# A nanobody against the IPT/TIG domain of BACOVA_02650

A phenylalanine marks this site on the IPT/TIG domain of BACOVA_02650, from Bacteroides ovatus. Its ring lies in a loop among threonines and an asparagine, with a glutamate on a neighbouring loop.

Target sequence: PVVTAVSSTMPVVGSTVTITGQNFIEVSRVNINGEFDIPVGDITTSNTFDEISFVLPQAPTQSGHISVTAIGG

Starting nanobody: QVQLVESGGGLVQPGGSLRLSCAASGFTLSDYLTSWVRQAPGEGFEWVSSIDDDGTIHDGDSAKGRFTTSRDDAKNTLYLQMSNLQPEDTGVYYCATRPSGWYRGRFSSWGQGTQVTVSS

Here is the predicted structure of the unmutated complex.
């Protein structure tokens, strides 16, 4: 998969974060800043597999990288 | 028993056409989001197109202008009409279903796939 955008660089815990990209087919991992994973059961994908969504469970120490793992290329 | 069976793949020359079918049994396709997904050897899966439960069709970049997705509710069958095929379209084509909308988790059902080979 490819990540192209994030809904906020400074999200609040408990808010919904949306990640835009391509080929979010069967997402198995979303990692925030190398610091923590979003539980897989809390991650939803759009009908066109170009957006994923989750509620932020904890604050990252800084804005930064999001890594998405999926079977899509 | 829930089952999806793809058919219609084969060997074609560049510029050729194929029509793929995905016959569903044990459930009603029009209750779900149903997608065409393909995989070239050694590559990740690529989303090709989908049809929602309400009949709305979504095309990925690879399908726009060349591929047409349709569903025959009476036959409980999804179709992919492919035209102007190129070697880059070579791969195994799968149909898969899940609930429509923002959805967590994996596809509920996958077919076994049908091979499409475009030989220059």
């Amino acid at each position: 998969p490819v990540v192209t955008a994030v809904s906020s660089t400074m999200p609040v815990v408990g808010s919904t974060v949306t990640i835009t990209g391509q080929n979010f087919i069967e997402v198995s991992r979303v990692n925030i800043n190398g610091e923590f994973d979003i539980p897989v059961g809390d991650i939803t994908t759009s009908n066109t597999f170009d957006e994923i969504s989750f509620v932020l469970p904890q604050a990252p120490t800084q804005s930064g990288h999001i890594s998405v793992t999926a079977i899509g290329g | 028993q829930v089952q999806l069976v793809e058919s219609g793949g084969g060997l074609v020359q560049p510029g050729g056409s194929l029509r793929l079918s995905c016959a569903a049994s044990g459930f009603t396709l029009s209750d779900y989001l149903t997608s065409w997904v393909r995989q070239a050897p050694g590559e990740g899966f690529e989303w090709v197109s989908s049809i929602d439960d309400d009949g709305t069709i979504h095309d990925g970049d690879s399908a726009k202008g060349r591929f047409t997705t349709s569903r025959d509710d009476a036959k409980n069958t999804l179709y992919l009409q492919m035209s102007n095929l190129q070697p880059e379209d070579t791969g195994v084509y799968y149909c898969a279903t899940r609930p429509s909308g923002w959805y967590r988790g994996r596809f509920s059902s996958w077919g076994q796939g049908t091979q499409v080979t475009v030989s220059s």

All structures here, and every gain, loss or lack of change, were estimated by computation and not measured. Numbering runs sequentially along each chain and follows no antibody scheme.

At the start, the binder's Leu33, Trp47, Arg98 and Phe107 surrounded the target's Phe49. Its CDR3 ran past the target's Thr45, Asn47 and Glu26, while framework Phe45 made backbone hydrogen bonds with the target's Ile71 and Gly73. Substitutions were always in the binder, and each mutant was compared with its parent, the best design up to that point.

## Mutant 1

This mutant had leucine in place of both Ser35 in CDR1 and Gly101 in CDR3. The serine had grazed the target's Phe49, and the glycine backbone had hydrogen-bonded to its Asn47. Predicted affinity fell, and no reliable binding pose emerged. Either leucine may have crowded the interface, or the loop may have needed glycine's flexibility.

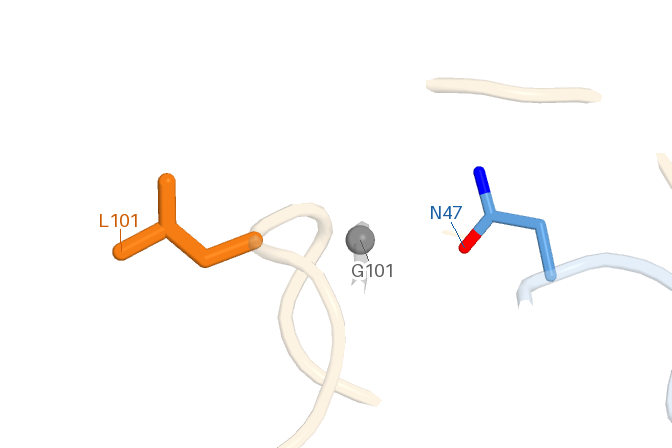
Leucine in place of Gly101 is overlaid on the parent's pose near Asn47, with the old residue gray, the new orange and the target blue. In every panel, a dashed line is a polar contact in that particular model; the discussion ignores those that don't recur across predictions.

## Mutant 2

Histidine went in place of Ser50, a CDR2 residue in light contact with the target's Asn47 and Phe49. Predicted affinity fell. The model could not place the nanobody with confidence, so there were no contacts to explain why this single substitution was unfavourable in this parent.

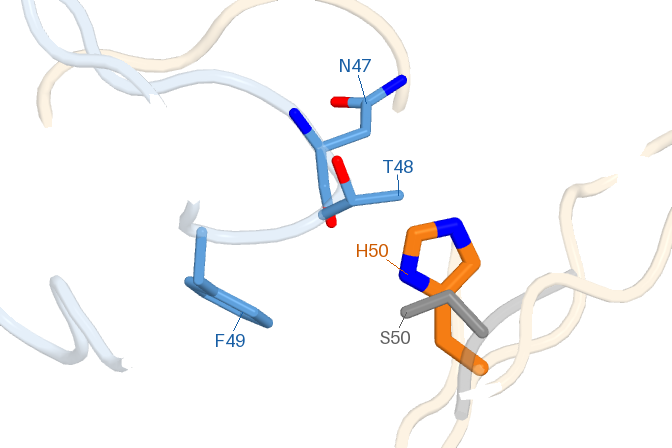
Histidine in place of Ser50 is shown with the target's Asn47, Thr48 and Phe49.

## Mutant 3

Aspartate was put in place of Ser35, which only brushed the target's Phe49. Predicted affinity rose, and this became the parent.

Asp35 packed against Phe49. The binder's Arg98 traded a hydrogen bond to the target's Thr45 backbone for one to the Asn47 backbone, and also packed on Asn47, while the binder's Leu33 and Asp52 loosened their hold on that residue. A carboxylate is an unusual partner for a phenyl ring, so the benefit may have come partly from its charge positioning Arg98.

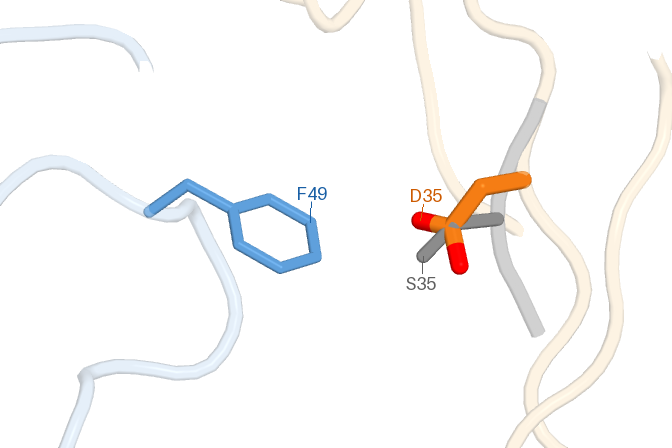
Aspartate in place of Ser35 is shown with the target's Phe49.

## Mutant 4

CDR3 received tryptophan in place of Arg98 and serine in place of both Arg104 and Gly105. Arg98 had hydrogen-bonded to the target's Asn47 and packed on Phe49, Arg104 had skimmed its Gly41 and Ile43, and Gly105 had paired backbones with its Glu26. Predicted affinity fell sharply, with no dependable pose. Losing Arg98 was a plausible cause, since a rigid indole cannot reproduce arginine's reach and hydrogen bonding.

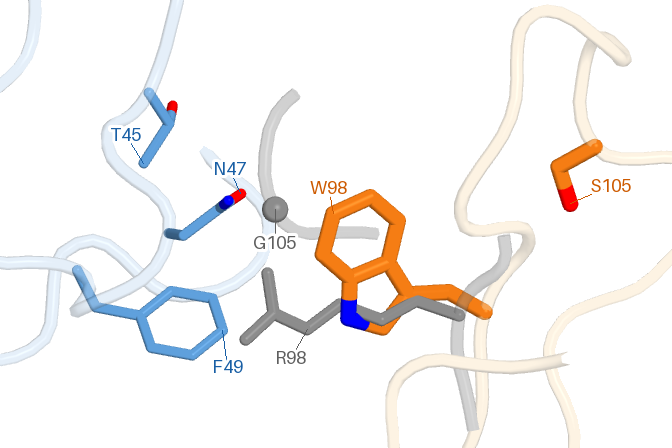
Tryptophan in place of Arg98 and serine in place of Gly105 are overlaid on the parent's pose by the target's Thr45, Asn47 and Phe49.

## Mutant 5

Here serine stood in place of Arg98, the partner of the target's Asn47 and Phe49. Asparagine stood in place of Tyr103, which had packed on the target's Thr44 and paired backbones with Thr45. Predicted affinity dropped, and the docking was uncertain. Both new side chains were shorter and probably left surface uncovered, though their effects could not be separated.

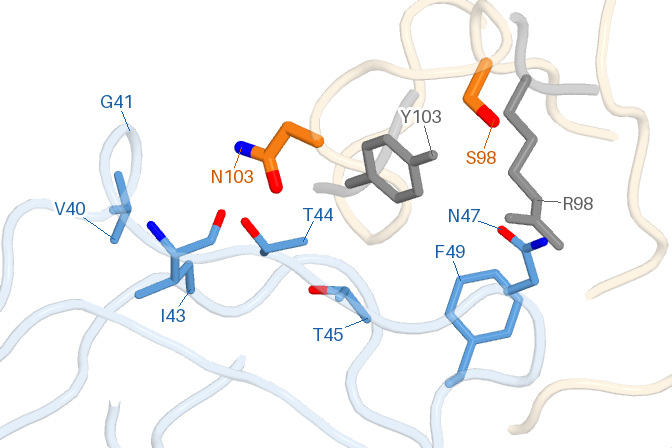
Serine in place of Arg98 and asparagine in place of Tyr103 are shown with target residues including Thr44, Thr45, Asn47 and Phe49.

## Mutant 6

The substitutions were lysine in place of Leu33, at the fringe of the target's Asn47, and tyrosine in place of Arg106, which lay against its Glu26. The fall in predicted affinity was large, and no convincing complex formed. Removing a positive charge beside the glutamate, or adding one near the binder's Arg98, could have been responsible.

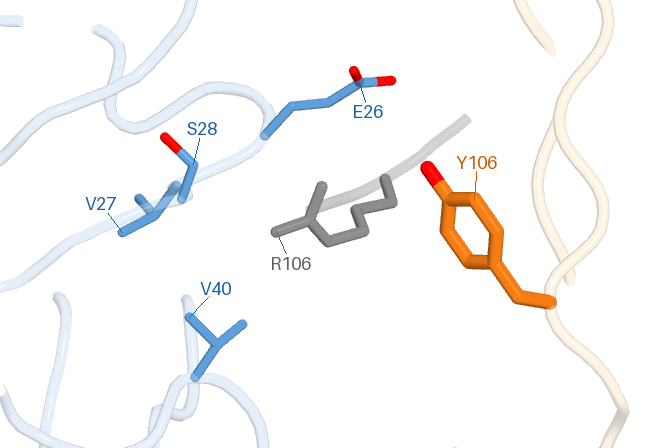
Tyrosine in place of Arg106 is overlaid on the parent's pose by the target's Glu26, Val27, Ser28 and Val40.

## Mutant 7

This mutant combined arginine in place of Ser30, lysine in place of His58 and proline in place of Phe107. Ser30 had no lasting contact, and His58 rested on the target's Thr48. Phe107 packed on the target's Glu26 and Phe49, and its backbone hydrogen-bonded to Glu26. Predicted affinity fell steeply, leaving the pose unresolved. Proline, lacking both an aromatic ring and a backbone NH, was the likeliest contributor.

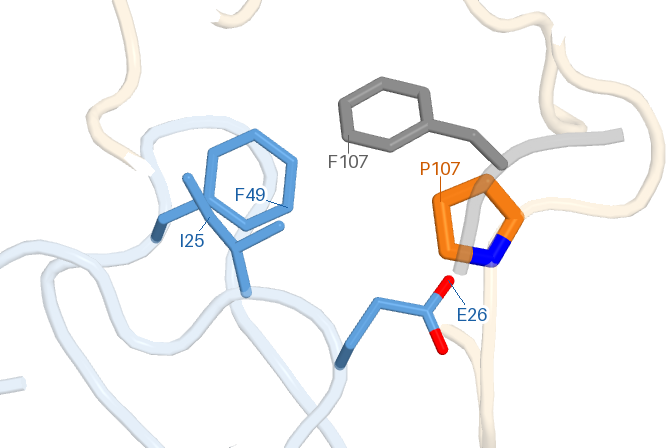
Proline in place of Phe107 is shown with the target's Ile25, Glu26 and Phe49.

## Mutant 8

CDR2 took aspartate in place of Ser50, which grazed the target's Asn47, and leucine in place of His58, which packed on its Thr48. Predicted affinity declined. Both new residues kept those contacts, and the binder's Trp110 gained a hydrogen bond to the target's Glu26, so the contacts did not explain the loss.

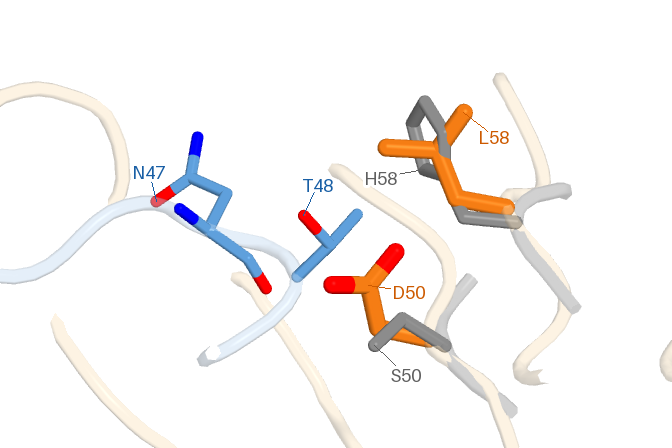
Aspartate in place of Ser50 and leucine in place of His58 are shown with the target's Asn47 and Thr48.

## Mutant 9

Isoleucine in place of Leu33 was paired with histidine in place of Gly105. The leucine had lightly touched the target's Asn47, and the glycine had made a backbone hydrogen bond with its Glu26. Predicted affinity was essentially unchanged, and the parent was kept.

Ile33 behaved like leucine. His105 made no stable contact, while the binder's Glu46 came to rest on the target's Asn23. The Gly105 bond was apparently dispensable, or its loss was offset.

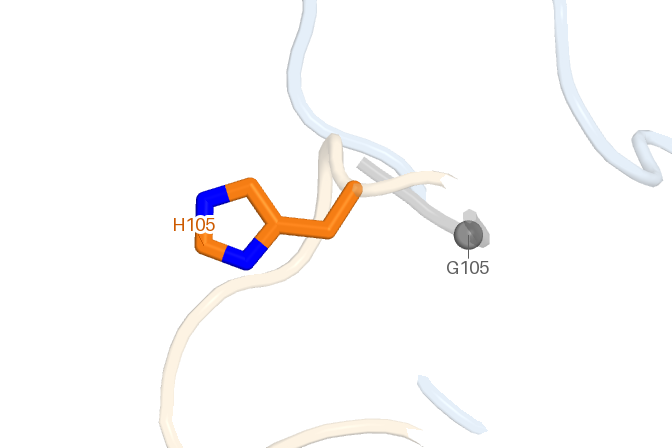
Histidine in place of Gly105 is shown with the parent overlaid on the new pose and no target residue near enough to draw.

## Mutant 10

Tyrosine was tried in place of Leu33, at the edge of the target's Asn47, with proline in place of Phe107, the partner of its Glu26 and Phe49. Predicted affinity fell.

Tyr33 packed on Asn47, and the binder's Trp102 settled against the target's Thr44, Ser46 and Glu51. Pro107, however, only brushed Glu26, without the hydrogen bond or the Phe49 contact. The added packing seemingly could not repay that loss.

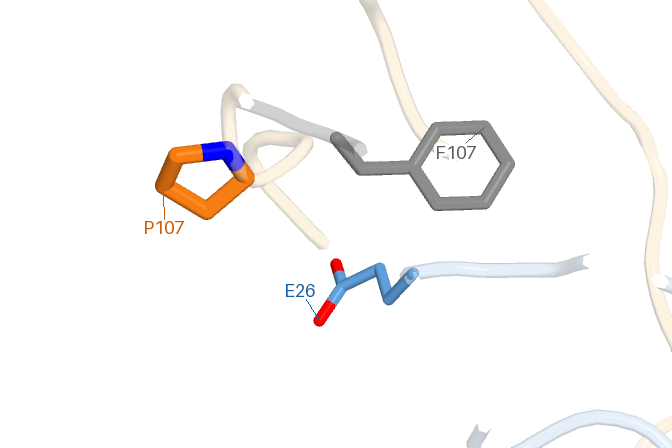
Proline in place of Phe107 is shown by the target's Glu26, with the parent overlaid on the new pose.

## Mutant 11

Serine returned in place of Asp35 and also went in place of Phe107, with tyrosine in place of Arg104. Asp35 and Phe107 had both packed on the target's Phe49, Phe107 also engaging Glu26, while Arg104 had skimmed the target's Gly41 and Ile43. Predicted affinity went down, with no trustworthy pose. The small serines probably left Phe49 poorly covered.

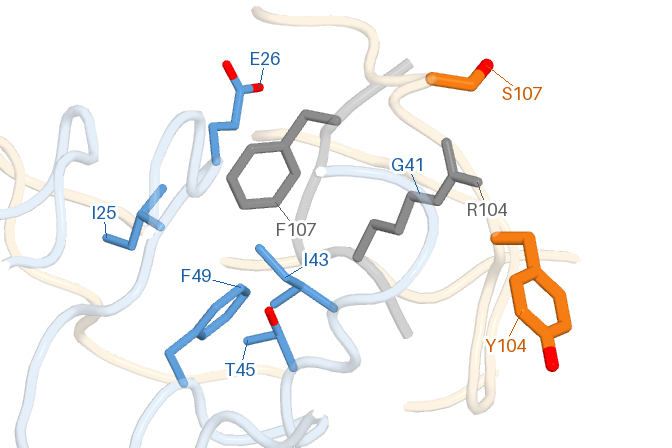
Tyrosine in place of Arg104 and serine in place of Phe107 are overlaid on the parent's pose by target residues including Glu26, Ile43 and Phe49.

## Mutant 12

CDR3 had serine in place of Trp102, which in this parent only grazed the target's Asn47, and histidine in place of Arg104, which skimmed its Gly41 and Ile43. Predicted affinity rose, and both substitutions were carried forward.

The contacts hardly changed, apart from a light touch of His104 on the target's Thr45, and did not account for the gain. Shedding large, underused side chains may have helped the loop settle.

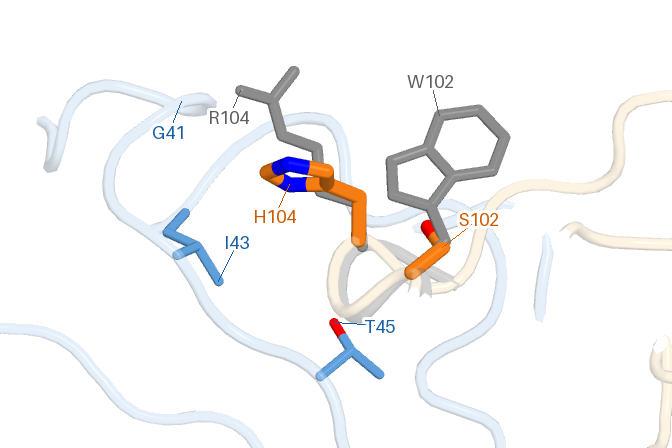
Serine in place of Trp102 and histidine in place of Arg104 are shown with the target's Gly41, Ile43 and Thr45.

## Mutant 13

Next came histidine in place of Tyr103, leucine in place of Arg106 and lysine in place of Phe107. Tyr103 had lain along the target's Thr44 and Thr45, and Arg106 had packed on its Glu26 and hydrogen-bonded to the Val27 backbone. Phe107 had covered the target's Ile25 and Phe49 and bonded to Glu26. Predicted affinity plunged, and no clear pose remained. The chemistry looked reversed, with a hydrocarbon facing the glutamate and a charge facing the hydrophobic patch.

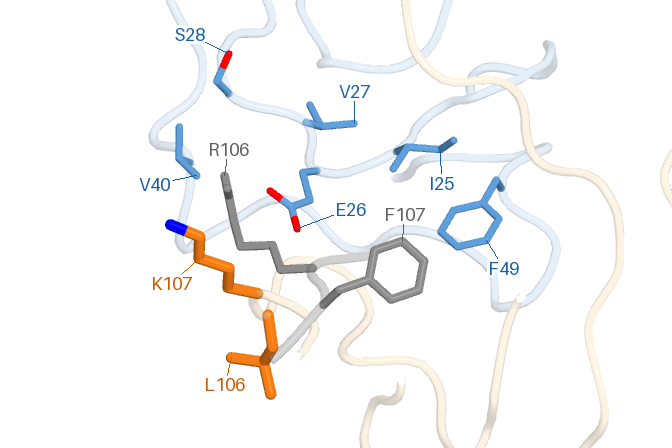
Leucine in place of Arg106 and lysine in place of Phe107 are shown with target residues including Ile25, Glu26, Val27 and Phe49.

## Mutant 14

This one carried histidine in place of Leu33, methionine in place of Arg106 and tryptophan in place of Phe107. The old residues had touched, respectively, the target's Asn47 (lightly), its Glu26 and Val27, and its Ile25, Glu26 and Phe49. Predicted affinity fell a long way, without a credible pose. Methionine offers length without arginine's charge or hydrogen-bond donors, and tryptophan may have been too bulky.

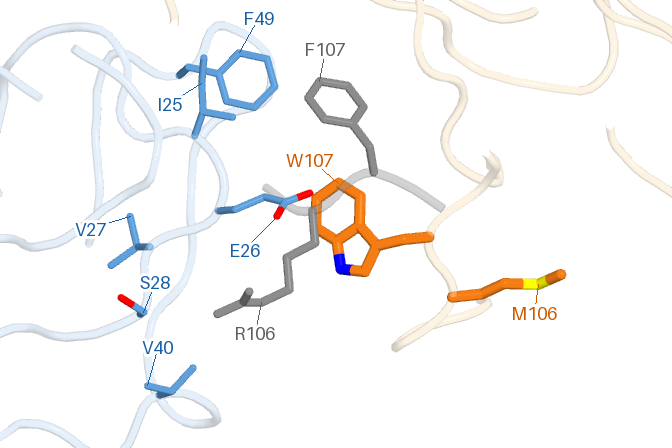
Methionine in place of Arg106 and tryptophan in place of Phe107 are overlaid on the parent's pose by target residues including Ile25, Glu26 and Phe49.

## Mutant 15

The substitutions were asparagine in place of Thr34, histidine in place of Ser50 and threonine in place of His104. Thr34 had no regular contact, Ser50 grazed the target's Asn47, and His104 brushed its Gly41, Ile43 and Thr45. Predicted affinity rose, making this the parent.

His50 packed on Asn47 and hydrogen-bonded to its backbone. The binder's Tyr103 also reached Asn47, and its Glu46 met the target's Asn23. Asn34 made no steady contact, and Thr104 only grazed Thr45. His50 was the most visible contributor, but alone it had lowered predicted affinity in mutant 2. Any benefit presumably depended on the other substitutions, perhaps Asp35.

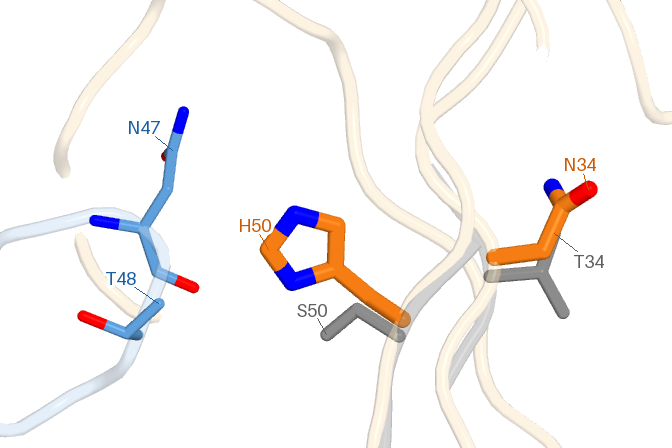
Histidine in place of Ser50 and asparagine in place of Thr34 are shown with the target's Asn47 and Thr48.

## Mutant 16

Tyrosine went in place of Arg106, which now formed a salt bridge with the target's Glu26 besides bonding to the Val27 backbone. Leucine went in place of Phe107, which covered the target's Ile25 and Phe49. Predicted affinity fell heavily, and the nanobody could not be placed reliably. Tyrosine cannot form the salt bridge, and leucine probably fitted the patch less well than a flat ring.

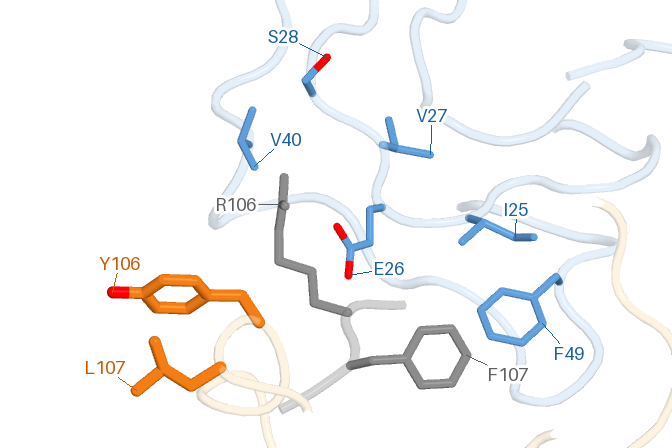
Tyrosine in place of Arg106 and leucine in place of Phe107 are overlaid on the parent's pose by target residues including Ile25, Glu26 and Phe49.

## Mutant 17

This mutant had proline in place of Thr104, methionine in place of Gly105 and asparagine in place of Arg106. Thr104 had grazed the target's Thr45, while Gly105 and Arg106 had held its Glu26 by backbone bond and salt bridge. A large drop in predicted affinity followed, with no settled pose. Since histidine had been tolerated at 105, suspicion rested more on the lost charge or a loop stiffened by proline.

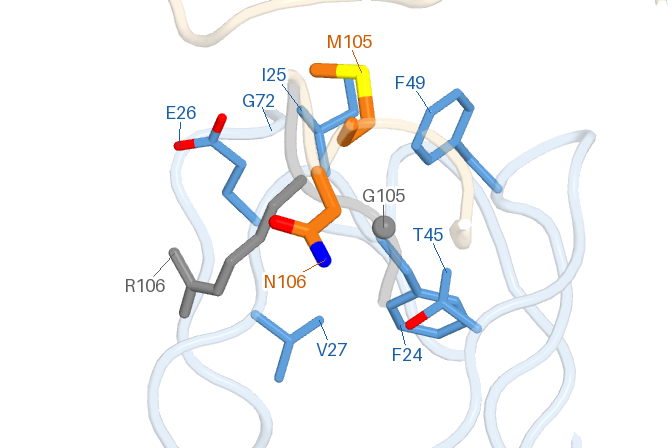
Methionine in place of Gly105 and asparagine in place of Arg106 are overlaid on the parent's pose by target residues including Glu26, Val27 and Thr45.

## Mutant 18

CDR3 received phenylalanine in place of Tyr103, aspartate in place of Gly105 and leucine in place of Phe107. Tyr103 had contacted the target's Thr44, Thr45 and Asn47, Gly105 its Glu26, and Phe107 its Ile25, Glu26 and Phe49. Predicted affinity fell sharply, and the pose was indeterminate. Asp105 may have repelled Glu26, compounding the loss of the ring at 107.

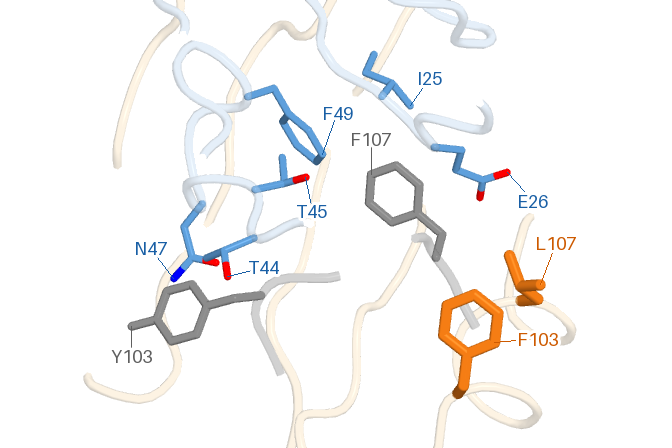
Phenylalanine in place of Tyr103 and leucine in place of Phe107 are overlaid on the parent's pose by target residues including Ile25, Thr44, Asn47 and Phe49.

## The best design and what the target wants

Mutant 15 was the best overall, carrying Asn34, Asp35, His50, Ser102 and Thr104. Its predicted affinity was far above that of the start, although the modelled interface was only moderately confident.

Final nanobody: QVQLVESGGGLVQPGGSLRLSCAASGFTLSDYLNDWVRQAPGEGFEWVSHIDDDGTIHDGDSAKGRFTTSRDDAKNTLYLQMSNLQPEDTGVYYCATRPSGSYTGRFSSWGQGTQVTVSS

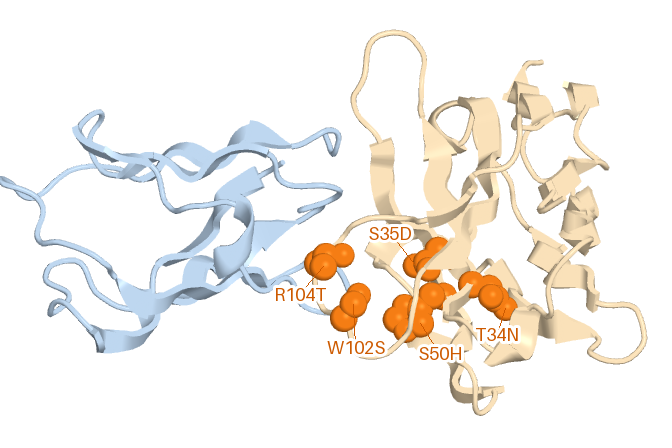
The final complex is shown with the target pale blue, the binder pale orange and the substituted side chains as orange spheres.

The predictions favoured a binder that covered the target's Phe49 and hydrogen-bonded to Asn47 and Glu26 on either side. For Phe49 and Ile25, that meant phenylalanine at binder position 107. For Asn47, it meant the long donor side chain of Arg98, the ring of Tyr103 and, in the later background, His50. For Glu26, it meant a positive charge from Arg106. Aspartate at 35 was the only substitution shown to help on its own. Framework Phe45, Trp47 and Trp110 supplied aromatic packing on the target's Ile71, Thr48 and Phe49, but were never varied.

Binder positions 102 and 104 accepted small polar residues, and Gly105 could be replaced by histidine. The predictions argued against replacing Arg98, Tyr103, Arg106 or Phe107, especially by removing the charge facing Glu26 or putting proline or a polar residue against Phe49. Every mutant that altered one of those positions fell in predicted affinity, although always with other substitutions alongside.